Mutating an antibody against a DUF6455 domain-containing protein

The antibody Fv studied here covers a mostly helical surface of a DUF6455 domain-containing protein, where tryptophans and small hydrophobic side chains lie among acidic ones. All structures and outcomes described come from computation, and none has been measured in the laboratory.

Target sequence: MLDTRPNQPLGDEKEHYWLVQRMAQANGTDLVAAVDAGLLTQADWAGMVQRCRGCQWAEGCQRWLDRPVDALRETPEACVNHAWFAELQDWLRE

Starting antibody: VH: QVQLVQSGAEVKKPGSSVKVSCKASGGTFRNSVFHWVRQAPGQGLEYLGYINPIRDETNYNEKFKGRVTITADKSTSTAYMELSSLRSEDTAVYYCARPVRIGGRTLRSYWGQGTMVTVSS VL: DVVMTQSPLSLPVTLGQPASISCRSSQSLLFFFIGSFLYWFQQRPGQSPRRLIYKVSERASGVPDRFSGSGSGTDFTLKISRVEAEDVGVYYCMQGLQSPYTFGQGTKLEIK

Here is the predicted structure of the unmutated complex.
């Protein structure tokens, strides 16, 4: 899905790969299990990273992730991948 | 206990279609994909495609040029593979397979018993 | 399509001795945060295939520890440390990274 908001450059690809993984760890989404079950493909992952690169909340996301919290947290509403994390968590629940 | 039970053997004429079913039991339908693989007599394994049954999302091996259609029915926990415009080289055992979550983070790979499809004049 | 090439295609082995099967992919199978999507399957005579190894080196549940996988990049190996009579069958490598997923040609393991 393209972010069509004008004059917003995409964020660094490698940085946002890491941010998506950190968000999954923080909210308890088991990306490895999803991939192993075939519920998250390489294309799906690329889409999540691409959406994250278009995120206007990237600095807020970084600060949220940097807080020293040991408990799992709900995905922030501001995360552009909020719906994807919700779906993956639901699919992985027994 | 997880099982994949496939429909019975079929004999088909060239140019016809076949639809093979794969019923999943003993696990949750929604938490893994259904893969389809075939094996011609005396030959190796060949991948056909998959369906993610929740998203109704499919992916097909382009070798079959749109002859393959994979579907799923949540109400019966059954996946289907239909192969059209059958040729003699489509004679094979057709398998469904799933990586199924069985408690916690443990995944196991389950295979159906196979369905022999014979295409002959 | 990613081409998977196995060698040897026929592997006669003396009971109790080690066996080694090679698999090469035409392109890297690495998925960034997970590792390489290389799988090994065993098909005993008259049976459906079963997964032995997933993601290069992780044994599937119920697979004896005499089976091990290794490799990186495009070169992968399945080893059986001590072949037993029950190990007779055909072994396939498969890549599960890029659709269509593809198998190697198979290696037929026999006791000589």
């Amino acid at each position: 899905m393209l972010d069509t908001r004008p004059n917003q450059p995409l964020g660094d690809e490698k940085e946002h790969y890491w941010l998506v993984q950190r968000m999954a760890q923080a909210n308890g989404t088991d990306l490895v299990a999803a991939v192993d079950a075939g519920l998250l493909t390489q294309a799906d992952w690329a889409g999540m990273v691409q959406r994250c690169r278009g995120c206007q909340w990237a600095e807020g996301c970084q600060r949220w992730l940097d807080r020293p919290v040991d408990a799992l947290r709900e995905t922030p509403e501001a995360c552009v991948n909020h719906a994807w994390f919700a779906e993956l968590q639901d699919w992985l629940r027994e | 206990q997880v099982q994949l039970v496939q429909s019975g053997a079929e004999v088909k004429k060239p140019g016809s279609s076949v639809k093979v079913s794969c019923k999943a039991s003993g696990g949750t339908f929604r938490n893994s994909v259904f893969h389809w693989v075939r094996q011609a007599p005396g030959q190796g394994l060949e991948y056909l495609g998959y369906i993610n049954p929740i998203r109704d999302e499919t992916n097909y091996n382009e070798k079959f040029k749109g002859r393959v259609t994979i579907t799923a029915d949540k109400s019966t926990s059954t996946a289907y593979m239909e192969l059209s415009s059958l040729r003699s080289e489509d004679t094979a055992v057709y398998y469904c397979a799933r990586p199924v979550r069985i408690g916690g983070r443990t995944l196991r790979s389950y295979w159906g018993q196979g369905t022999m499809v014979t295409v002959s004049s | 399509d990613v081409v998977m090439t196995q060698s040897p295609l026929s592997l006669p082995v003396t009971l109790g001795q080690p066996a080694s099967i090679s698999c090469r992919s035409s392109q890297s199978l690495l998925f960034f945060f997970i590792g390489s999507f290389l799988y090994w399957f065993q098909q005993r005579p008259g049976q459906s295939p079963r997964r032995l190894i997933y993601k290069v080196s992780e044994r599937a549940s119920g697979v004896p520890d005499r089976f091990s996988g290794s490799g990186s990049g495009t070169d992968f190996t399945l080893k059986i440390s001590r072949v037993e009579a029950e190990d007779v069958g055909v072994y396939y490598c498969m890549q599960g990274l890029q659709s269509p997923y593809t198998f190697g040609q198979g290696t037929k393991l026999e006791i000589k």

Numbering runs sequentially along each chain. Antibody residues are marked heavy-chain or light-chain, and all others belong to the target. Each design is made from, and compared with, the incumbent, the best design so far.

Design 1. Heavy-chain Ser32 rests against Ala37, and light-chain Phe31 against Val35, Gln42 and Trp45. What happens with heavy-chain S32T and light-chain F31L together?

Result: The predicted effect is negative. No reliable binding arrangement emerges, and this pair alone cannot show which mutation is responsible.

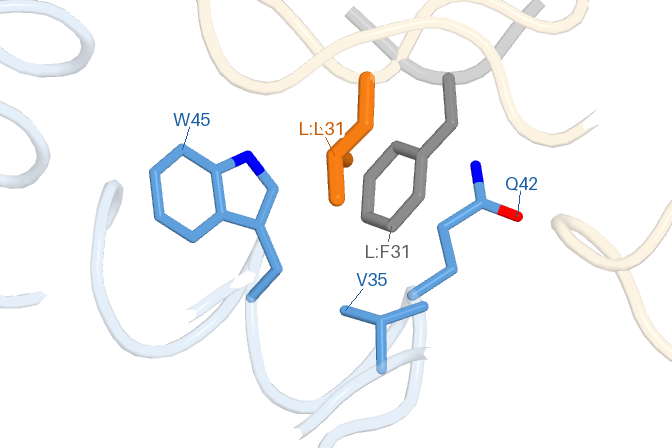
Light-chain F31L beside Val35, Gln42 and Trp45, with the old side chain gray, the new one orange and target residues blue. Each close-up shows one of several predicted models, with close polar atoms joined by dashes; some don't hold up in repeat predictions, and the text doesn't count them.

Design 2. How does light-chain F31L fare by itself, replacing the CDR-L1 ring that touches Val35, Gln42 and Trp45?

Result: It comes out behind in the prediction, again without a dependable placement. Leucine is hydrophobic too, but probably cannot reproduce the broad, flat contact of the ring.

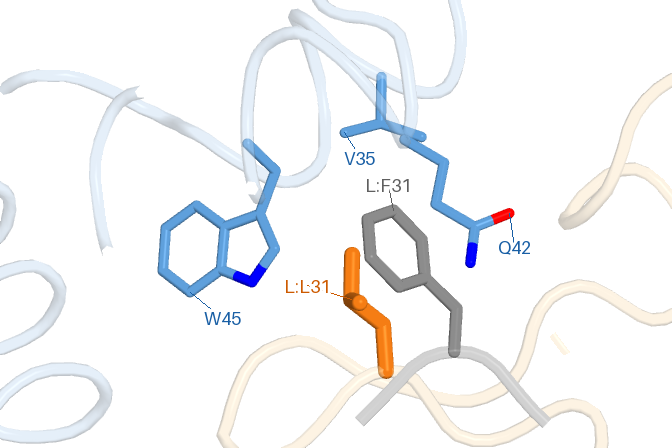
Light-chain F31L with Val35, Gln42 and Trp45.

Design 3. Light-chain Phe32, in the same loop, lies against Tyr17. What does adding a hydroxyl through F32Y do?

Result: The mutation is predicted to be strongly advantageous, and this design becomes the incumbent. The tyrosine keeps the Tyr17 contact, and its backbone hydrogen-bonds to Trp45. Elsewhere, heavy-chain Glu57 no longer sits near the like-charged Asp44, and heavy-chain Arg101 replaces heavy-chain Arg105 in a salt bridge with Asp30. The hydroxyl has no evident partner, so the benefit may come from a resettling of the whole interface.

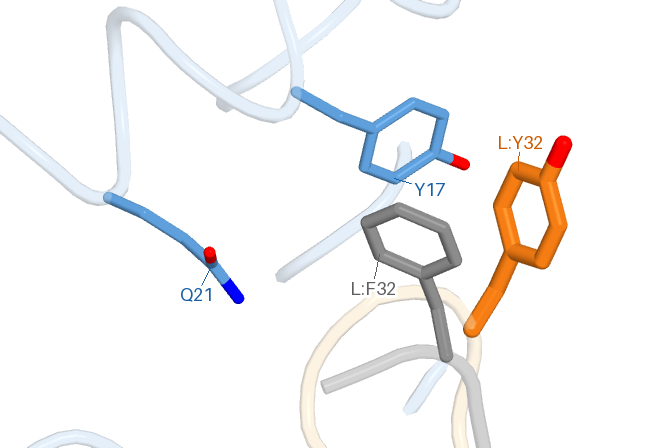
Light-chain F32Y near Tyr17 and Gln21.

Design 4. Light-chain Phe33 now touches Lys14, Tyr17 and Trp18, and its backbone hydrogen-bonds to Gln21. What follows from F33D?

Result: The antibody is much less likely to bind, by the model, and cannot be placed with confidence. Aspartate could in principle pair with Lys14, but losing aromatic packing and burying a charge probably cost far more.

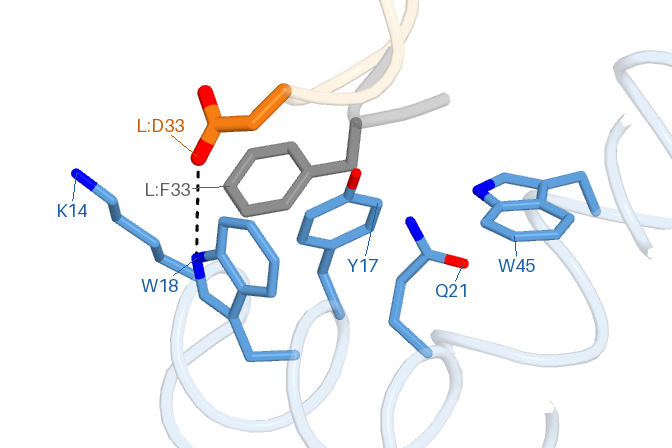
Light-chain F33D among Lys14, Tyr17, Trp18, Gln21 and Trp45.

Design 5. Heavy-chain Gly27 in CDR-H1 has no consistent target contact, while light-chain Leu97 in CDR-L3 meets Gln42 through packing and a backbone hydrogen bond. What is the effect of heavy-chain G27K with light-chain L97Y?

Result: The pair comes out ahead in the prediction, and both mutations join light-chain F32Y in the incumbent. The lysine finds no lasting partner, and the tyrosine lies against Gln42 without the hydrogen bond. Heavy-chain Arg101 also gains contact with Ala33. A broader ring may suit Gln42, but neither mutation can be credited separately.

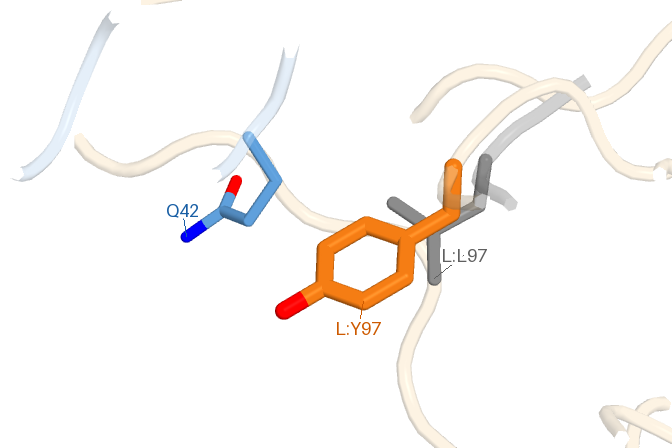
Light-chain L97Y next to Gln42.

Design 6. In this incumbent, light-chain Phe33 contacts just Tyr17 and Trp18. How does F33D fare in that setting?

Result: The predicted effect is strongly negative, with no convincing complex. The same outcome in two backgrounds suggests that this aromatic patch needs a nonpolar partner.

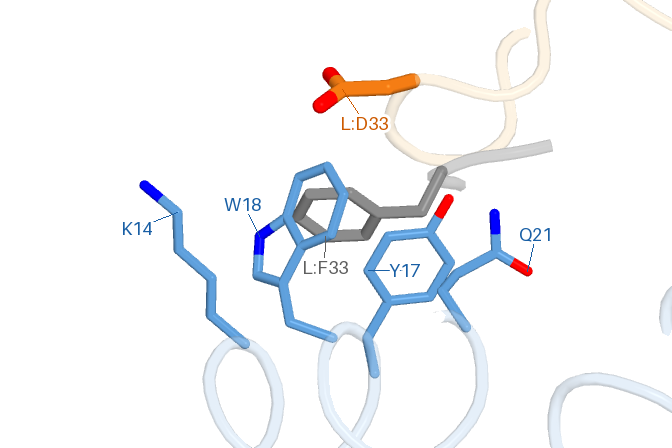
Light-chain F33D with Lys14, Tyr17, Trp18 and Gln21.

Design 7. Heavy-chain Leu107 in CDR-H3 leans on Ala33 and Asp36, whereas light-chain Ser36 makes no regular contact. What comes of heavy-chain L107V plus light-chain S36A?

Result: The combination is predicted to be damaging. The valine only grazes Asp36, the alanine gains no partner, and heavy-chain Gly103 loses its backbone hydrogen bond to Glu94. Valine's shorter reach is a plausible cause, though the alanine may contribute.

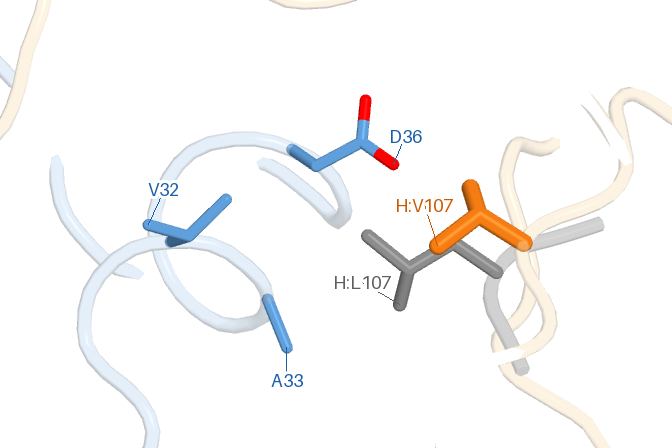
Heavy-chain L107V beside Val32, Ala33 and Asp36.

Design 8. Heavy-chain Asn31 brushes Ala37, Leu39, Trp91 and Arg93, and light-chain Phe31 sits against Val35, Thr41, Gln42 and Trp45. What do heavy-chain N31R and light-chain F31Y do together?

Result: This design falls behind in the prediction. The arginine touches Glu94 and hydrogen-bonds to its backbone, while the tyrosine keeps the ring contacts and bonds to the backbone of Gln42. However, hydrogen bonds disappear between heavy-chain Arg101 and Leu92, and from heavy-chain Gly103 and Gly104 to Glu94. The new bonds apparently do not repay those lost by CDR-H3.

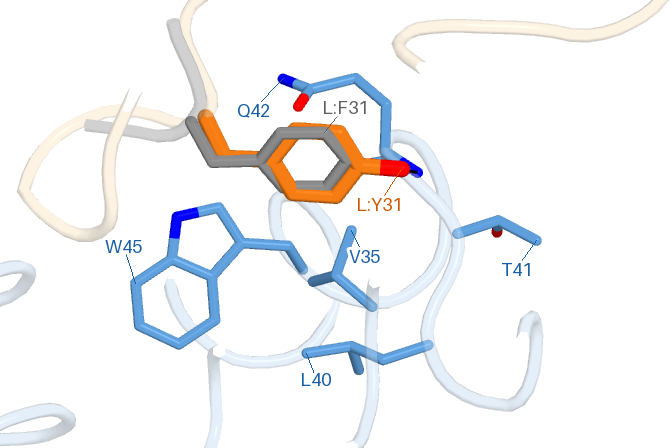
Light-chain F31Y among Val35, Leu40, Thr41, Gln42 and Trp45.

Design 9. Light-chain Gly35 lies in CDR-L1 without a persistent target contact. What happens when G35L gives it a side chain?

Result: Binding becomes far less likely, by the model, and no trustworthy arrangement is found. Contacts do not explain this, but glycine may allow a bend or a tight fit that leucine cannot.

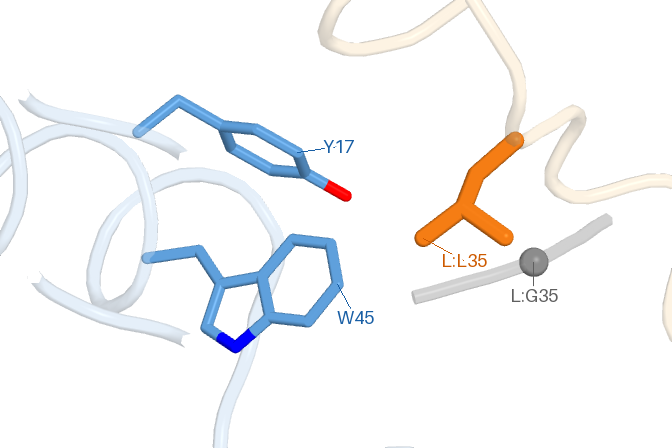
Light-chain G35L with Tyr17 and Trp45.

Design 10. What does light-chain F31Y do alone, where phenylalanine meets Val35, Thr41, Gln42 and Trp45?

Result: Its predicted effect is negative. The tyrosine retains those contacts and hydrogen-bonds to the Gln42 backbone, yet heavy-chain Arg101 leaves Ala33 and heavy-chain Gly104 loses its bond to Glu94. Accommodating the hydroxyl may shift the antibody. Since leucine also fell behind, the site seems to select for phenylalanine's particular shape.

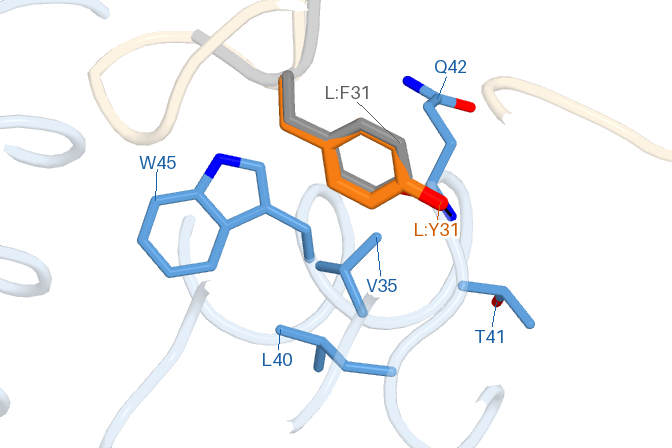
Light-chain F31Y beside Val35, Thr41, Gln42 and Trp45.

Design 11. Light-chain Phe37 in CDR-L1 covers Val32 and Val35 on a target helix. How does F37V compare?

Result: It is predicted to be severely damaging. The valine scarcely reaches Val35 and misses Val32. Light-chain Ile34 picks up Val35 and heavy-chain Arg105 pairs with Asp30, but these gains seem unable to replace the ring's hydrophobic cover.

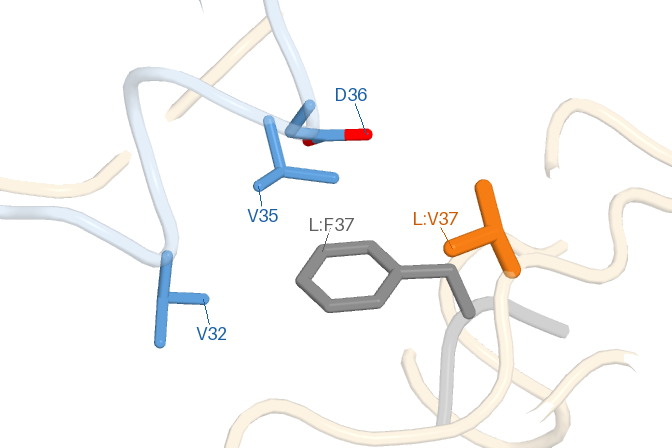
Light-chain F37V near Val32, Val35 and Asp36.

Design 12. Heavy-chain Pro99 in CDR-H3 rests on Asp36 and Ala37. What happens when heavy-chain P99T accompanies light-chain F31Y, at the ring touching Val35, Thr41, Gln42 and Trp45?

Result: The design comes out far behind in the prediction, with no reliable placement. The loss exceeds that of light-chain F31Y alone, suggesting that the threonine adds harm, perhaps because proline's rigidity helps shape CDR-H3.

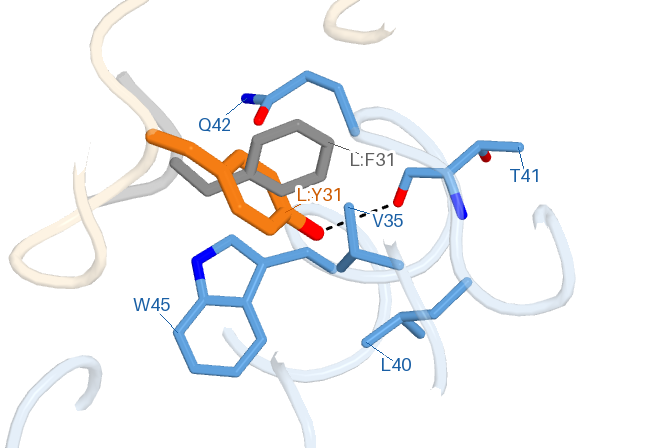
Light-chain F31Y with Val35, Leu40, Thr41, Gln42 and Trp45.

Design 13. Light-chain Ile34 in CDR-L1 nestles against Leu31, Val32 and Trp45. What is the effect of removing one carbon through I34V?

Result: The predicted effect is strongly negative. The valine touches Val35 instead, and CDR-H3 loses its hydrogen bonds to Leu92 and Glu94. Isoleucine's extra reach probably helps seat the antibody, so even a conservative mutation can have distant consequences.

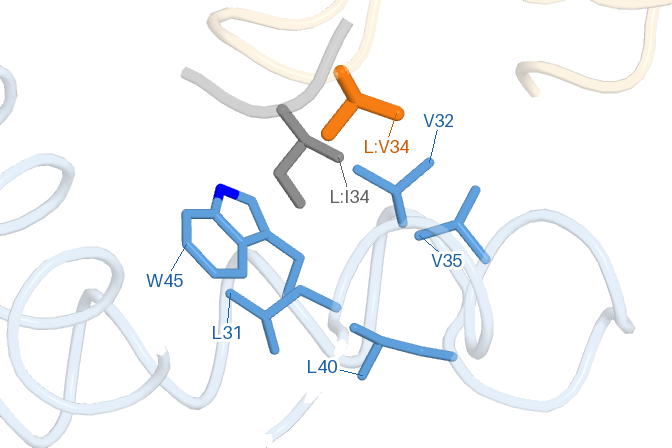
Light-chain I34V among Leu31, Val32, Val35, Leu40 and Trp45.

Design 14. Heavy-chain Leu107 contacts Ala33 and Asp36, and light-chain Phe31 contacts Val35, Thr41, Gln42 and Trp45. How do heavy-chain L107V and light-chain F31Y combine?

Result: Together they are predicted to be highly damaging. The valine keeps only Ala33, the tyrosine again bonds to the Gln42 backbone, and the same CDR-H3 contacts vanish as in design 10. The larger loss here suggests that shortening the leucine has a cost of its own.

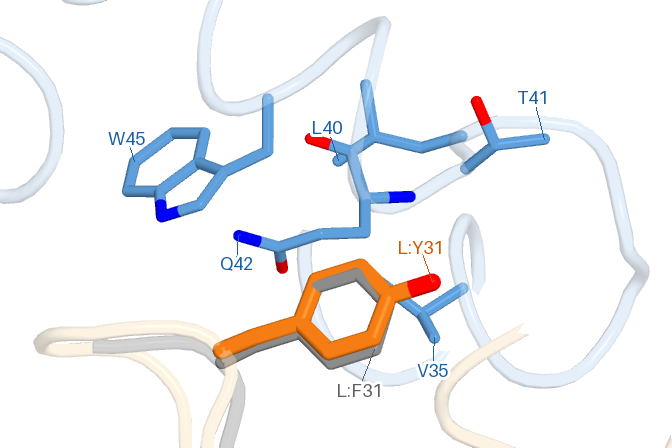
Light-chain F31Y near Val35, Thr41, Gln42 and Trp45.

Design 15. Heavy-chain Arg55 in CDR-H2 forms salt bridges with Asp44 and Glu87 and lies against Trp84 and Trp91. What does R55S do?

Result: The mutant is far less likely to bind, by the model, and its position on the target is uncertain. Small, neutral serine presumably replaces neither the charge pairing nor the long contact with the tryptophans.

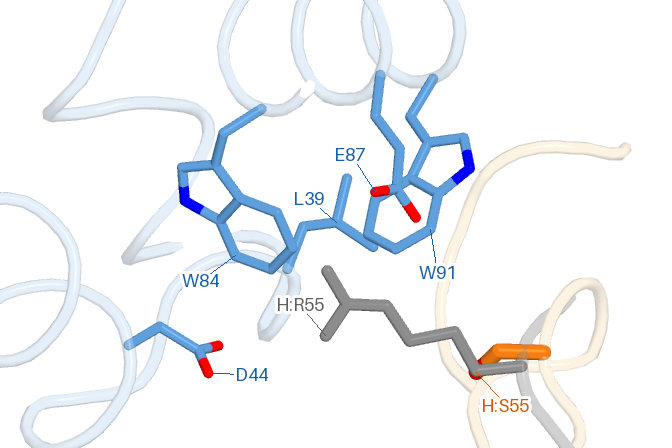
Heavy-chain R55S laid onto the earlier design's pose, with Leu39, Asp44, Trp84, Glu87 and Trp91.

Design 16. Heavy-chain Arg30 in CDR-H1 makes a salt bridge with Asp90 and hydrogen-bonds to its backbone, while lying near the like-charged Arg93. How does R30H fare?

Result: It comes out behind in the prediction. The histidine merely skims Trp91, so losing Asp90 appears to outweigh any relief from repulsion.

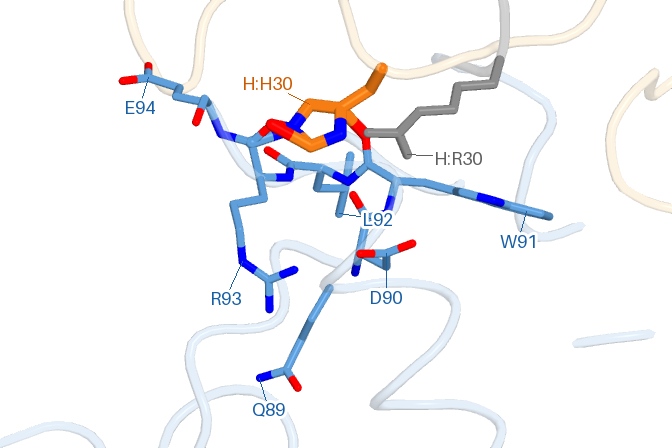
Heavy-chain R30H, with the old antibody laid onto the new pose beside Asp90, Trp91 and Arg93.

The best overall is design 5, carrying heavy-chain G27K and light-chain F32Y and L97Y. It comes out far ahead of the starting antibody in the prediction, although confidence in its modelled interface is only moderate.

Final antibody: VH: QVQLVQSGAEVKKPGSSVKVSCKASGKTFRNSVFHWVRQAPGQGLEYLGYINPIRDETNYNEKFKGRVTITADKSTSTAYMELSSLRSEDTAVYYCARPVRIGGRTLRSYWGQGTMVTVSS VL: DVVMTQSPLSLPVTLGQPASISCRSSQSLLFYFIGSFLYWFQQRPGQSPRRLIYKVSERASGVPDRFSGSGSGTDFTLKISRVEAEDVGVYYCMQGYQSPYTFGQGTKLEIK

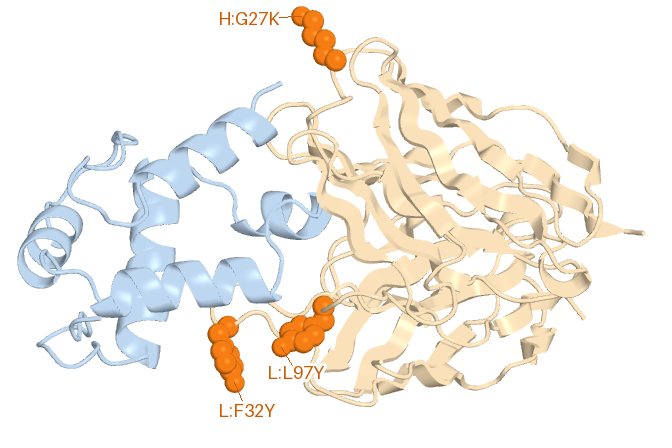
The whole final complex, with the target pale blue, the antibody pale orange and side chains that differ from the start as orange spheres.

The predictions favor an aromatic, hydrophobic CDR-L1 fitted closely to the target. On the light-chain side, that means Phe31 against Val35 and Trp45, Tyr32 at Tyr17, Phe33 at Tyr17 and Trp18, Ile34 reaching Leu31, and Phe37 over Val32 and Val35. Light-chain Gly35 is worth keeping despite having no steady contact. Light-chain Tyr97 and heavy-chain Lys27 are supported only as a pair.

The target's acidic residues favor heavy-chain Arg55, between Asp44 and Glu87, and heavy-chain Arg30 at Asp90. Heavy-chain Pro99 and Leu107 appear to supply useful nonpolar packing around Ala33, Asp36 and Ala37. The predictions argue against shortening these contact side chains, putting an acid against the aromatic patch, or adding hydrogen bonds at the expense of those that CDR-H3 makes to Leu92 and Glu94.